Designing a minibinder against a pyrroline-5-carboxylate reductase domain protein

The target was an Alkalihalophilus protein containing a pyrroline-5-carboxylate reductase catalytic N-terminal domain, and the sequence used may represent just one domain of it. The binding site consisted of loops and parts of nearby helices and strands.

Target sequence: MVIIIGSGRLSKALLSQIKHDQVGVYGRNQKTVRELTSQYPFAVPVKKEELKKAEMMLVCLPKNAYEEFFTEHIHHLDEDVIIFHFATALLEKDVMPLVKGRTLLPCKLVGHAAQLLKDKDGLLAIPPECGHFKEKVQTLFPALRVELVSEEDVLAANKLATKETLKMLIQIETKAKEMKLSNQVIKQIQKQIAPGVVRGYLNNDLGGFAKSIIDELKSNS

Starting minibinder, 65 residues: MTIIERMIEALRKERRETYEQTVEAVKMKRASGGEEAEILQAIINRLNQDLIIIMALIKFLKKLQ

All structures and binding effects described here were inferred by computation, and none was measured.

In the starting model, two binder helices lay against the target. The binder's Arg12 and Arg15, on the first helix, and Lys62, on the second, faced an acidic target loop of Asp78, Glu79 and Asp80. Other side chains from both helices covered the target stretch from Pro128 to Phe133. Each step made an edit to the running best, initially this starting design, and was judged against it.

The first step was Ile58Arg, on the second helix, and the variant's predicted grip on the target loosened greatly. Isoleucine had only grazed the target's Asp80, whereas arginine formed a salt bridge with it. Among other shifts, however, the binder's Arg15 lost its own bridge to Asp80. The new arginine may have competed for a carboxylate that already had partners.

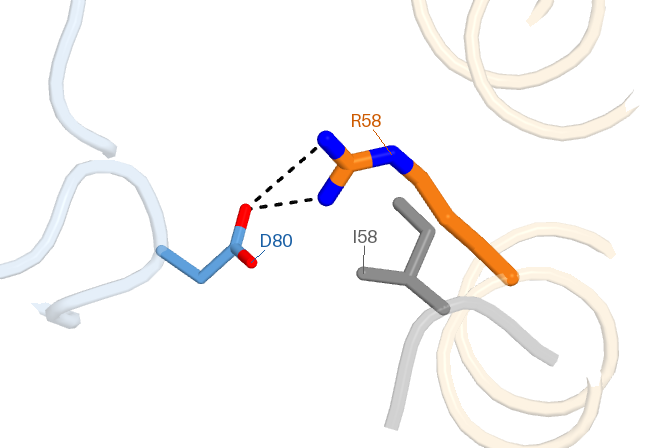
Ile58Arg beside the target's Asp80, with the old side chain in gray, the new one in orange and the target residue in blue. Dashes in these pictures mark polar contacts in a single prediction; some don't hold up in repeat predictions, and the text doesn't count them.

Next came Arg12Asp, on the first helix, which was predicted to be a far worse binder than the running best. Arginine had rested against the target's Glu79 and formed salt bridges with Glu79 and Asp80. The variant could not be placed reliably on the target, so repulsion between aspartate and the acidic loop remained only a plausible explanation.

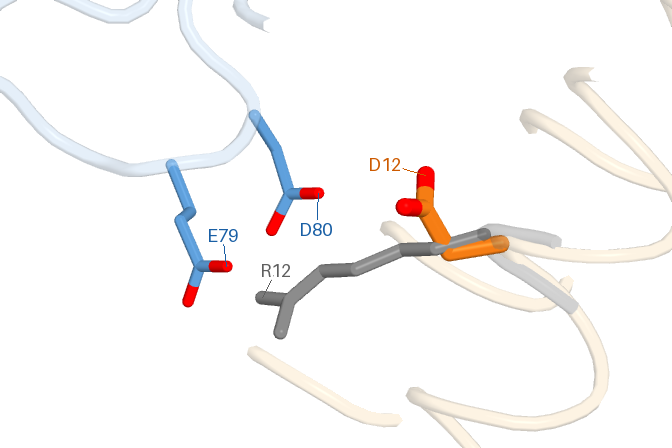
Arg12Asp, laid onto the earlier design's pose, with the target's Glu79 and Asp80.

With Arg12Gly, the modelled complex bound far less tightly than the running best. Again no dependable binding arrangement emerged. Glycine has no side chain to reach the acidic loop, and its flexibility can also destabilize a helix.

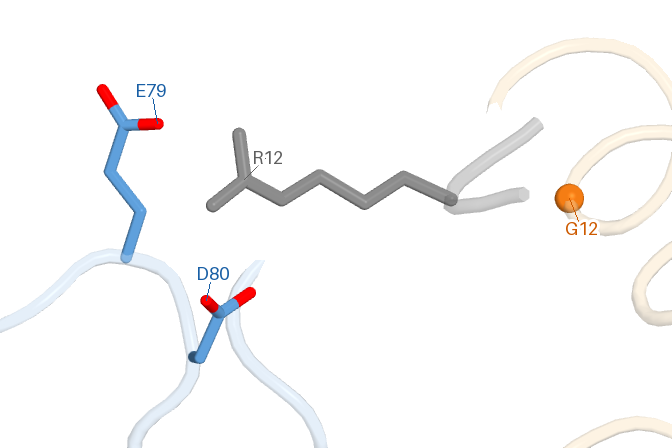
Arg12Gly with the target's Glu79 and Asp80.

The Arg12Tyr edit sharply loosened the computed grip, and the binder's position was uncertain here too. Tyrosine is large and can form hydrogen bonds, but it is uncharged, which suggested that bulk and polarity could not replace arginine's salt bridges.

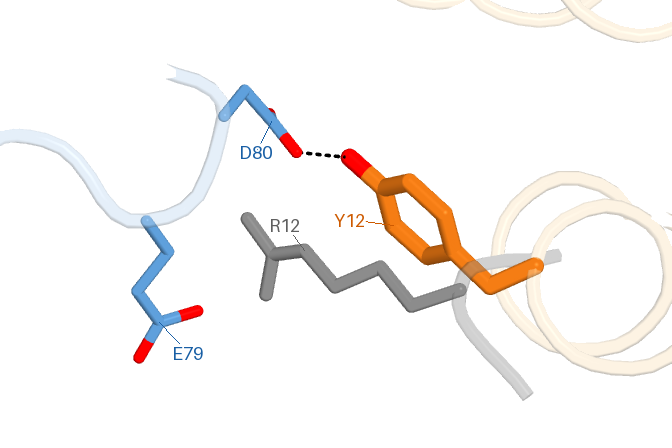
Arg12Tyr with the target's Glu79 and Asp80.

In the prediction, Arg12Val looked like a much worse binder than the running best. The short valine made no lasting contact with the target, and the salt bridges from binder Arg15 to target Asp80 and from binder Lys62 to target Asp78 also disappeared. The binder's Asn48 gained hydrogen bonds to the target backbone, apparently too little to offset the losses along the acidic loop.

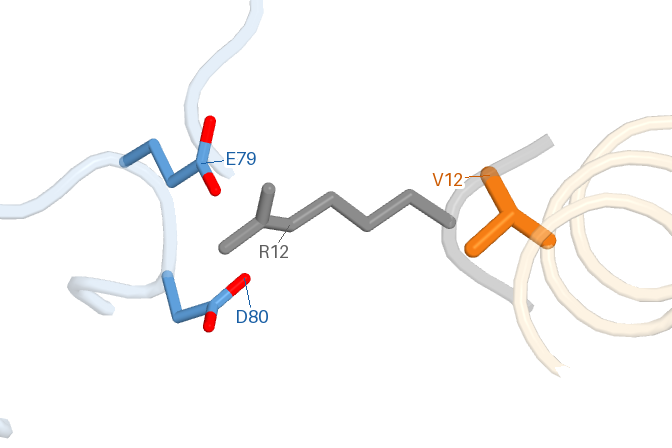
Arg12Val with the target's Glu79 and Asp80.

One helical turn along, Arg15Phe gave a complex expected to bind far less tightly than the running best. The salt bridge to the target's Asp80 gave way to ring packing against the target's His132, which also gained contacts with the binder's Asn48 and Met55. The charge pair seemed to be worth more than these additions.

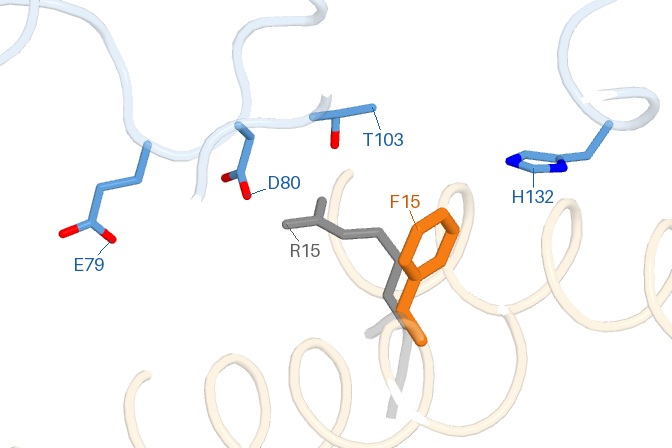
Arg15Phe with the target's Glu79, Asp80, Thr103 and His132.

On the second helix, Met55Asp loosened the predicted grip. Methionine had lain against the target's Phe133, but aspartate merely brushed that ring and the neighbouring His132, and the binder's Tyr19 lost its packing with that histidine. A short, charged side chain was probably a poor partner for an aromatic surface.

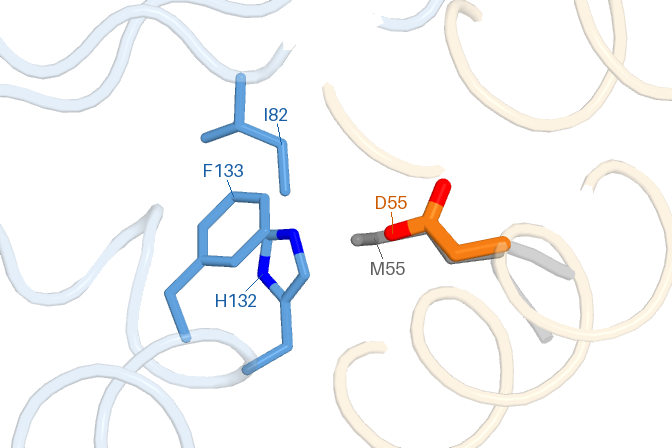
Met55Asp with the target's Ile82, His132 and Phe133.

The Arg12Ile variant was computed to be a far worse binder than the running best. No trustworthy placement was found, so its contacts could not be read. Like valine, isoleucine is branched and nonpolar, and presumably had little to offer the target's carboxylates.

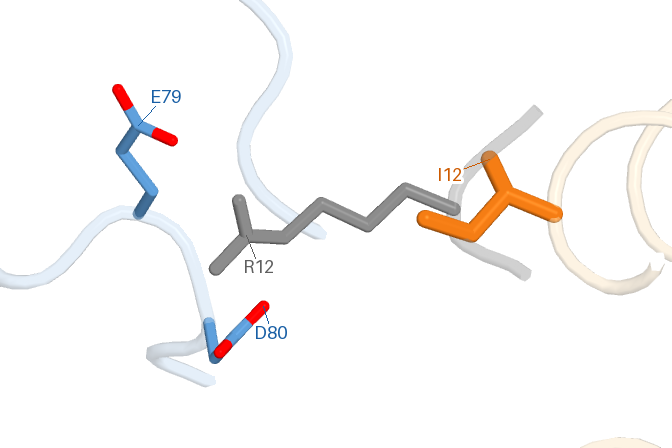
Arg12Ile with the target's Glu79 and Asp80.

The next step, Met55Tyr, gave a complex predicted to bind more tightly than the running best. Tyrosine kept the contact with the target's Phe133, extended its packing to the target's Ile82, Thr103 and His132, and hydrogen-bonded to that threonine. Although the binder's Tyr19 lost touch with the histidine, a broad ring with a polar tip appeared to fit this patch better than methionine. The edit was carried forward.

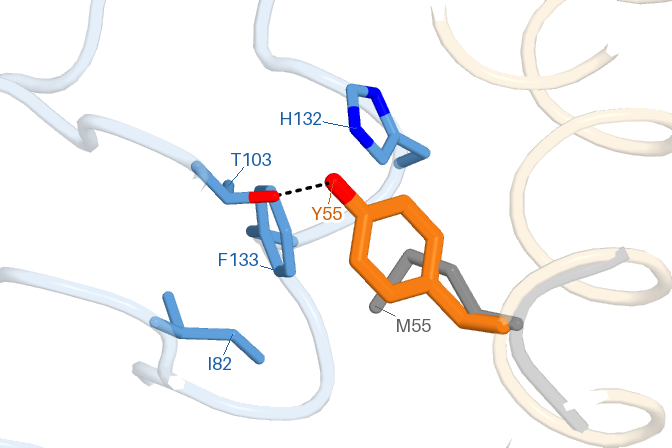
Met55Tyr with the target's Ile82, Thr103, His132 and Phe133.

On this new running best, Arg12Lys loosened the modelled grip. Lysine preserved the salt bridges to the target's Glu79 and Asp80 but not the packing against Glu79. The binder's Arg15 also lost its bridge, and its Tyr55 came away from the target's Ile82. Positive charge alone seemed insufficient, perhaps because arginine's flat guanidinium group seated the helix more favorably.

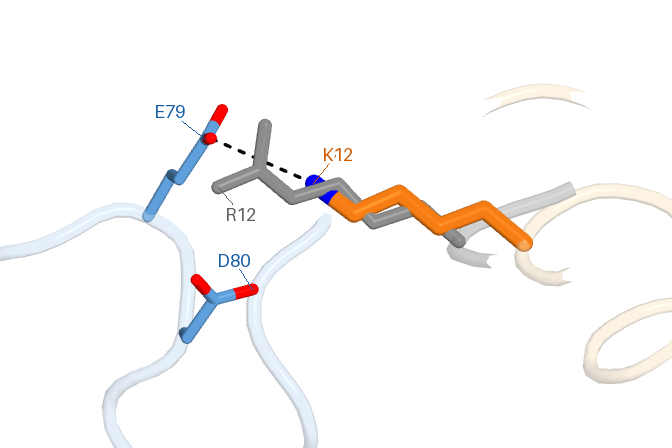
Arg12Lys with the target's Glu79 and Asp80.

Farther along the first helix, Arg30Lys looked like neither a better nor a worse binder in the prediction, and it was not kept. Arginine had formed a salt bridge with the target's Asp153, while lysine found no stable partner. That bridge probably contributed little, as often happens when water competes for charged groups.

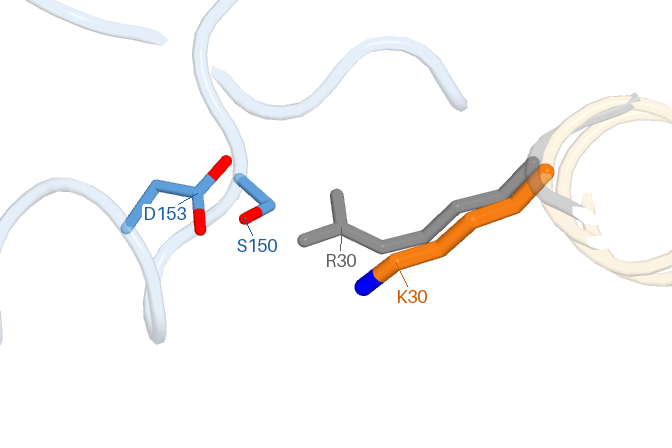
Arg30Lys with the target's Ser150 and Asp153.

With Arg15Ala, the computed complex bound far less tightly than the running best. Alanine could not reach the target's Asp80, and the binder's Tyr55 lost its contacts with the target's Ile82 and Thr103. Together with the phenylalanine result, this suggested that the binder relied on the Arg15 salt bridge, possibly also to keep its second helix in place.

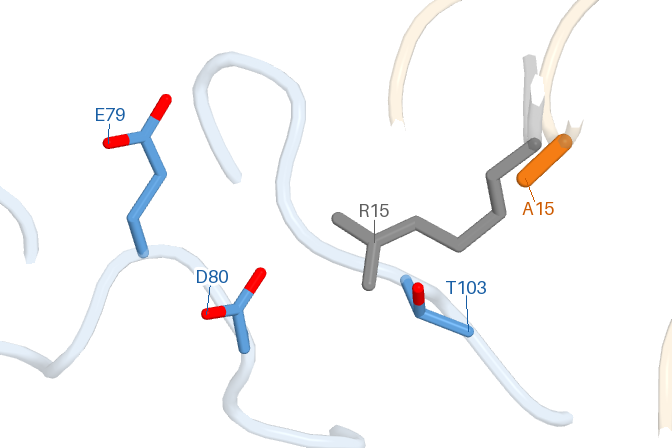
Arg15Ala with the target's Glu79, Asp80 and Thr103.

The Leu51Ile edit, on the second helix, weakened the expected grip. Both side chains pressed against the target's His132, and the binder's Asn48 gained a hydrogen bond to it, but packing was lost between binder Tyr55 and that histidine and between binder Lys62 and target Asp80. Isoleucine branches closer to the backbone than leucine, which may have disturbed the surrounding fit.

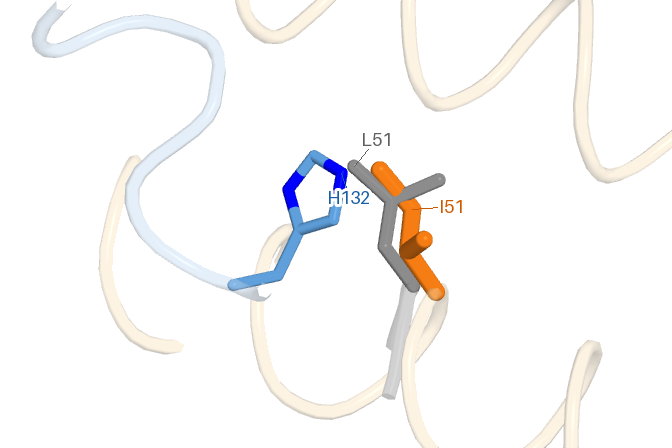
Leu51Ile with the target's His132.

At the same position, Leu51Gln was predicted to be a worse binder than the running best. Glutamine still lay against the target's His132 and nothing changed elsewhere, so the contacts did not explain the result. A polar amide may simply have suited the spot less well than leucine's hydrocarbon tip.

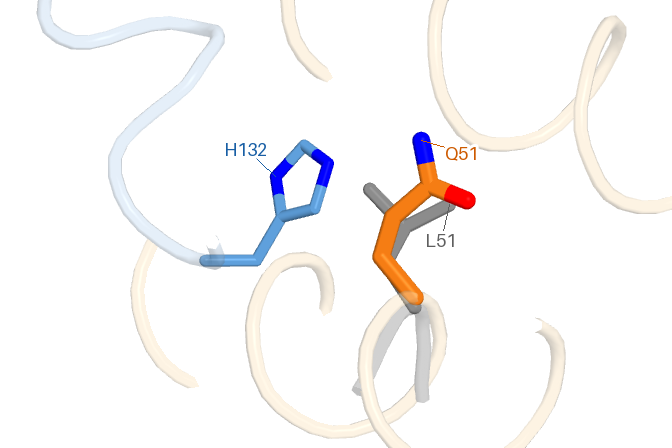
Leu51Gln with the target's His132.

The modelled Arg30Leu complex bound about as tightly as the running best, which stayed unchanged. Leucine gave up the salt bridge to the target's Asp153 and made no persistent contact, while binder Tyr19 regained its packing with target His132. As with lysine, the bridge appeared dispensable.

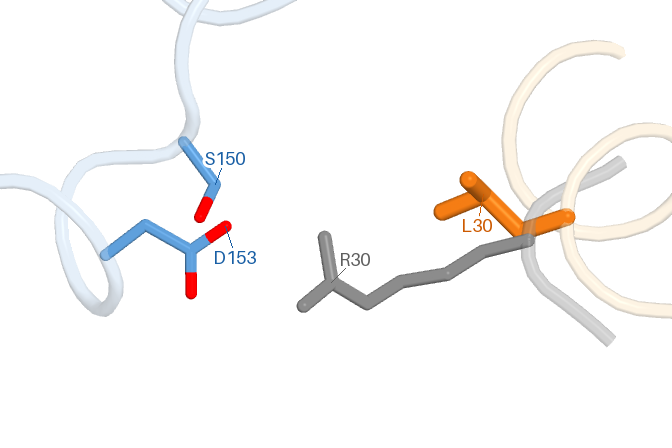
Arg30Leu with the target's Ser150 and Asp153.

Back on the second helix, Asn48Trp tightened the predicted grip. Asparagine had rested against the target's Gly131 and His132. Tryptophan kept those contacts, reached the target's Leu148 and hydrogen-bonded to the backbone of the target's Pro128. Its indole combines a wide nonpolar face with a hydrogen-bond donor, which likely suited a patch offering both a leucine and a backbone carbonyl. The edit joined Met55Tyr in the running best.

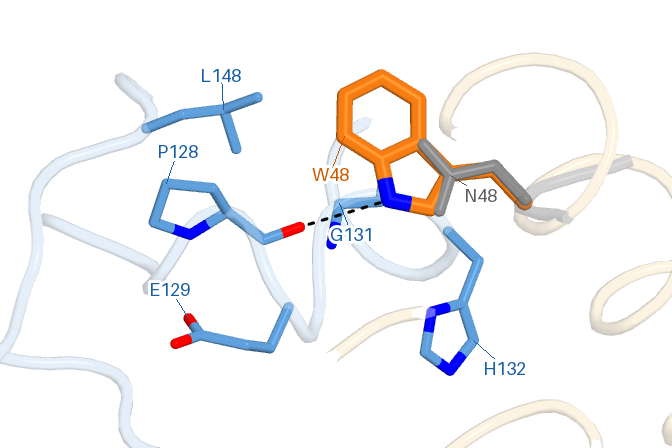
Asn48Trp with the target's Pro128, Glu129, Gly131, His132 and Leu148.

Leu51Gln was then tried with the tryptophan in place, and the modelled variant looked like a worse binder than the running best. Contact with the target's His132 persisted, and binder Tyr19 even gained packing with target Glu92. The contacts again offered no explanation, but the repeated result supported a preference for leucine.

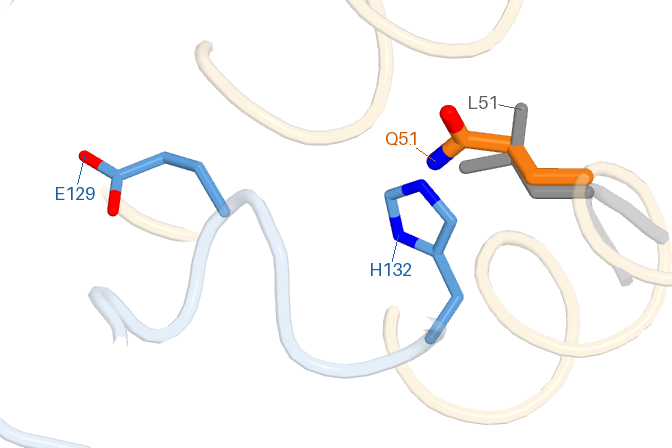
Leu51Gln with the target's Glu129 and His132.

One residue along, Ile52Gln gave a complex expected to bind about as tightly as the running best, and it was not adopted. Glutamine retained isoleucine's packing against the target's His132 and added a hydrogen bond to its backbone. That bond may only have repaid the cost of removing water from the amide.

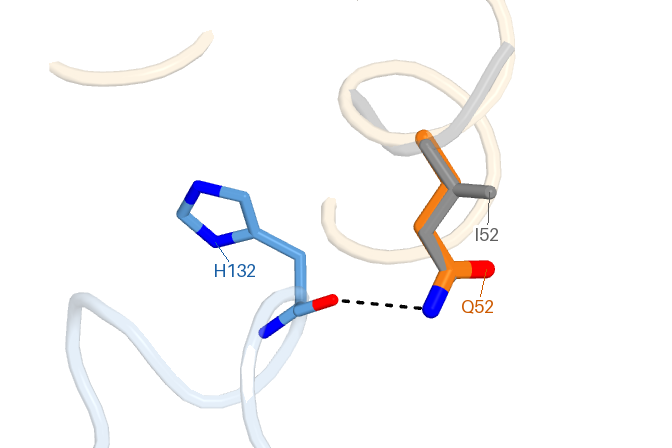
Ile52Gln with the target's His132.

The best design overall carried Met55Tyr and Asn48Trp. It was predicted to bind far better than the starting design, and its interface was modelled with confidence.

Final sequence: MTIIERMIEALRKERRETYEQTVEAVKMKRASGGEEAEILQAIINRLWQDLIIIYALIKFLKKLQ

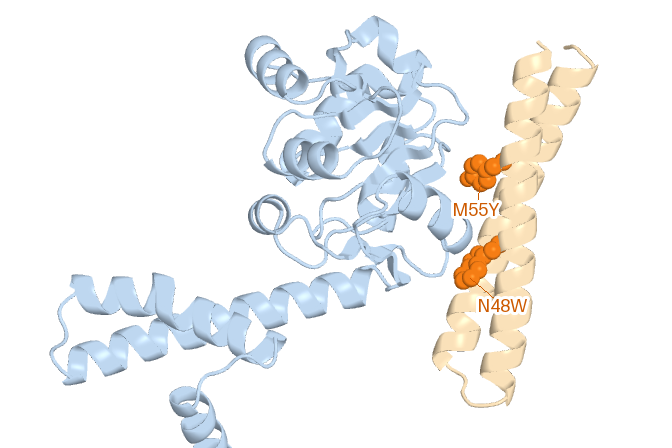
The whole final complex, with the target in pale blue, the binder in pale orange and the Asn48Trp and Met55Tyr side chains as orange spheres.

Taken together, the predictions favored a binder that met the target's acidic loop with arginine at binder positions 12 and 15. Every replacement tried there was predicted to weaken binding, even lysine at 12. The binder's Lys62 also paired with this loop, and its Tyr19, Thr22, Val23 and Val26 covered the target's Glu129, but none of these was tested.

Around the target's His132 and Phe133, the predictions favored large aromatic side chains able to hydrogen-bond, namely tryptophan at binder position 48 and tyrosine at 55, with leucine at 51 between them. Binder position 30 tolerated lysine or leucine, and 52 tolerated glutamine. The changes to avoid in the binder were the loss of Arg12 or Arg15, an extra arginine at 58, aspartate at 55, and isoleucine or glutamine at 51.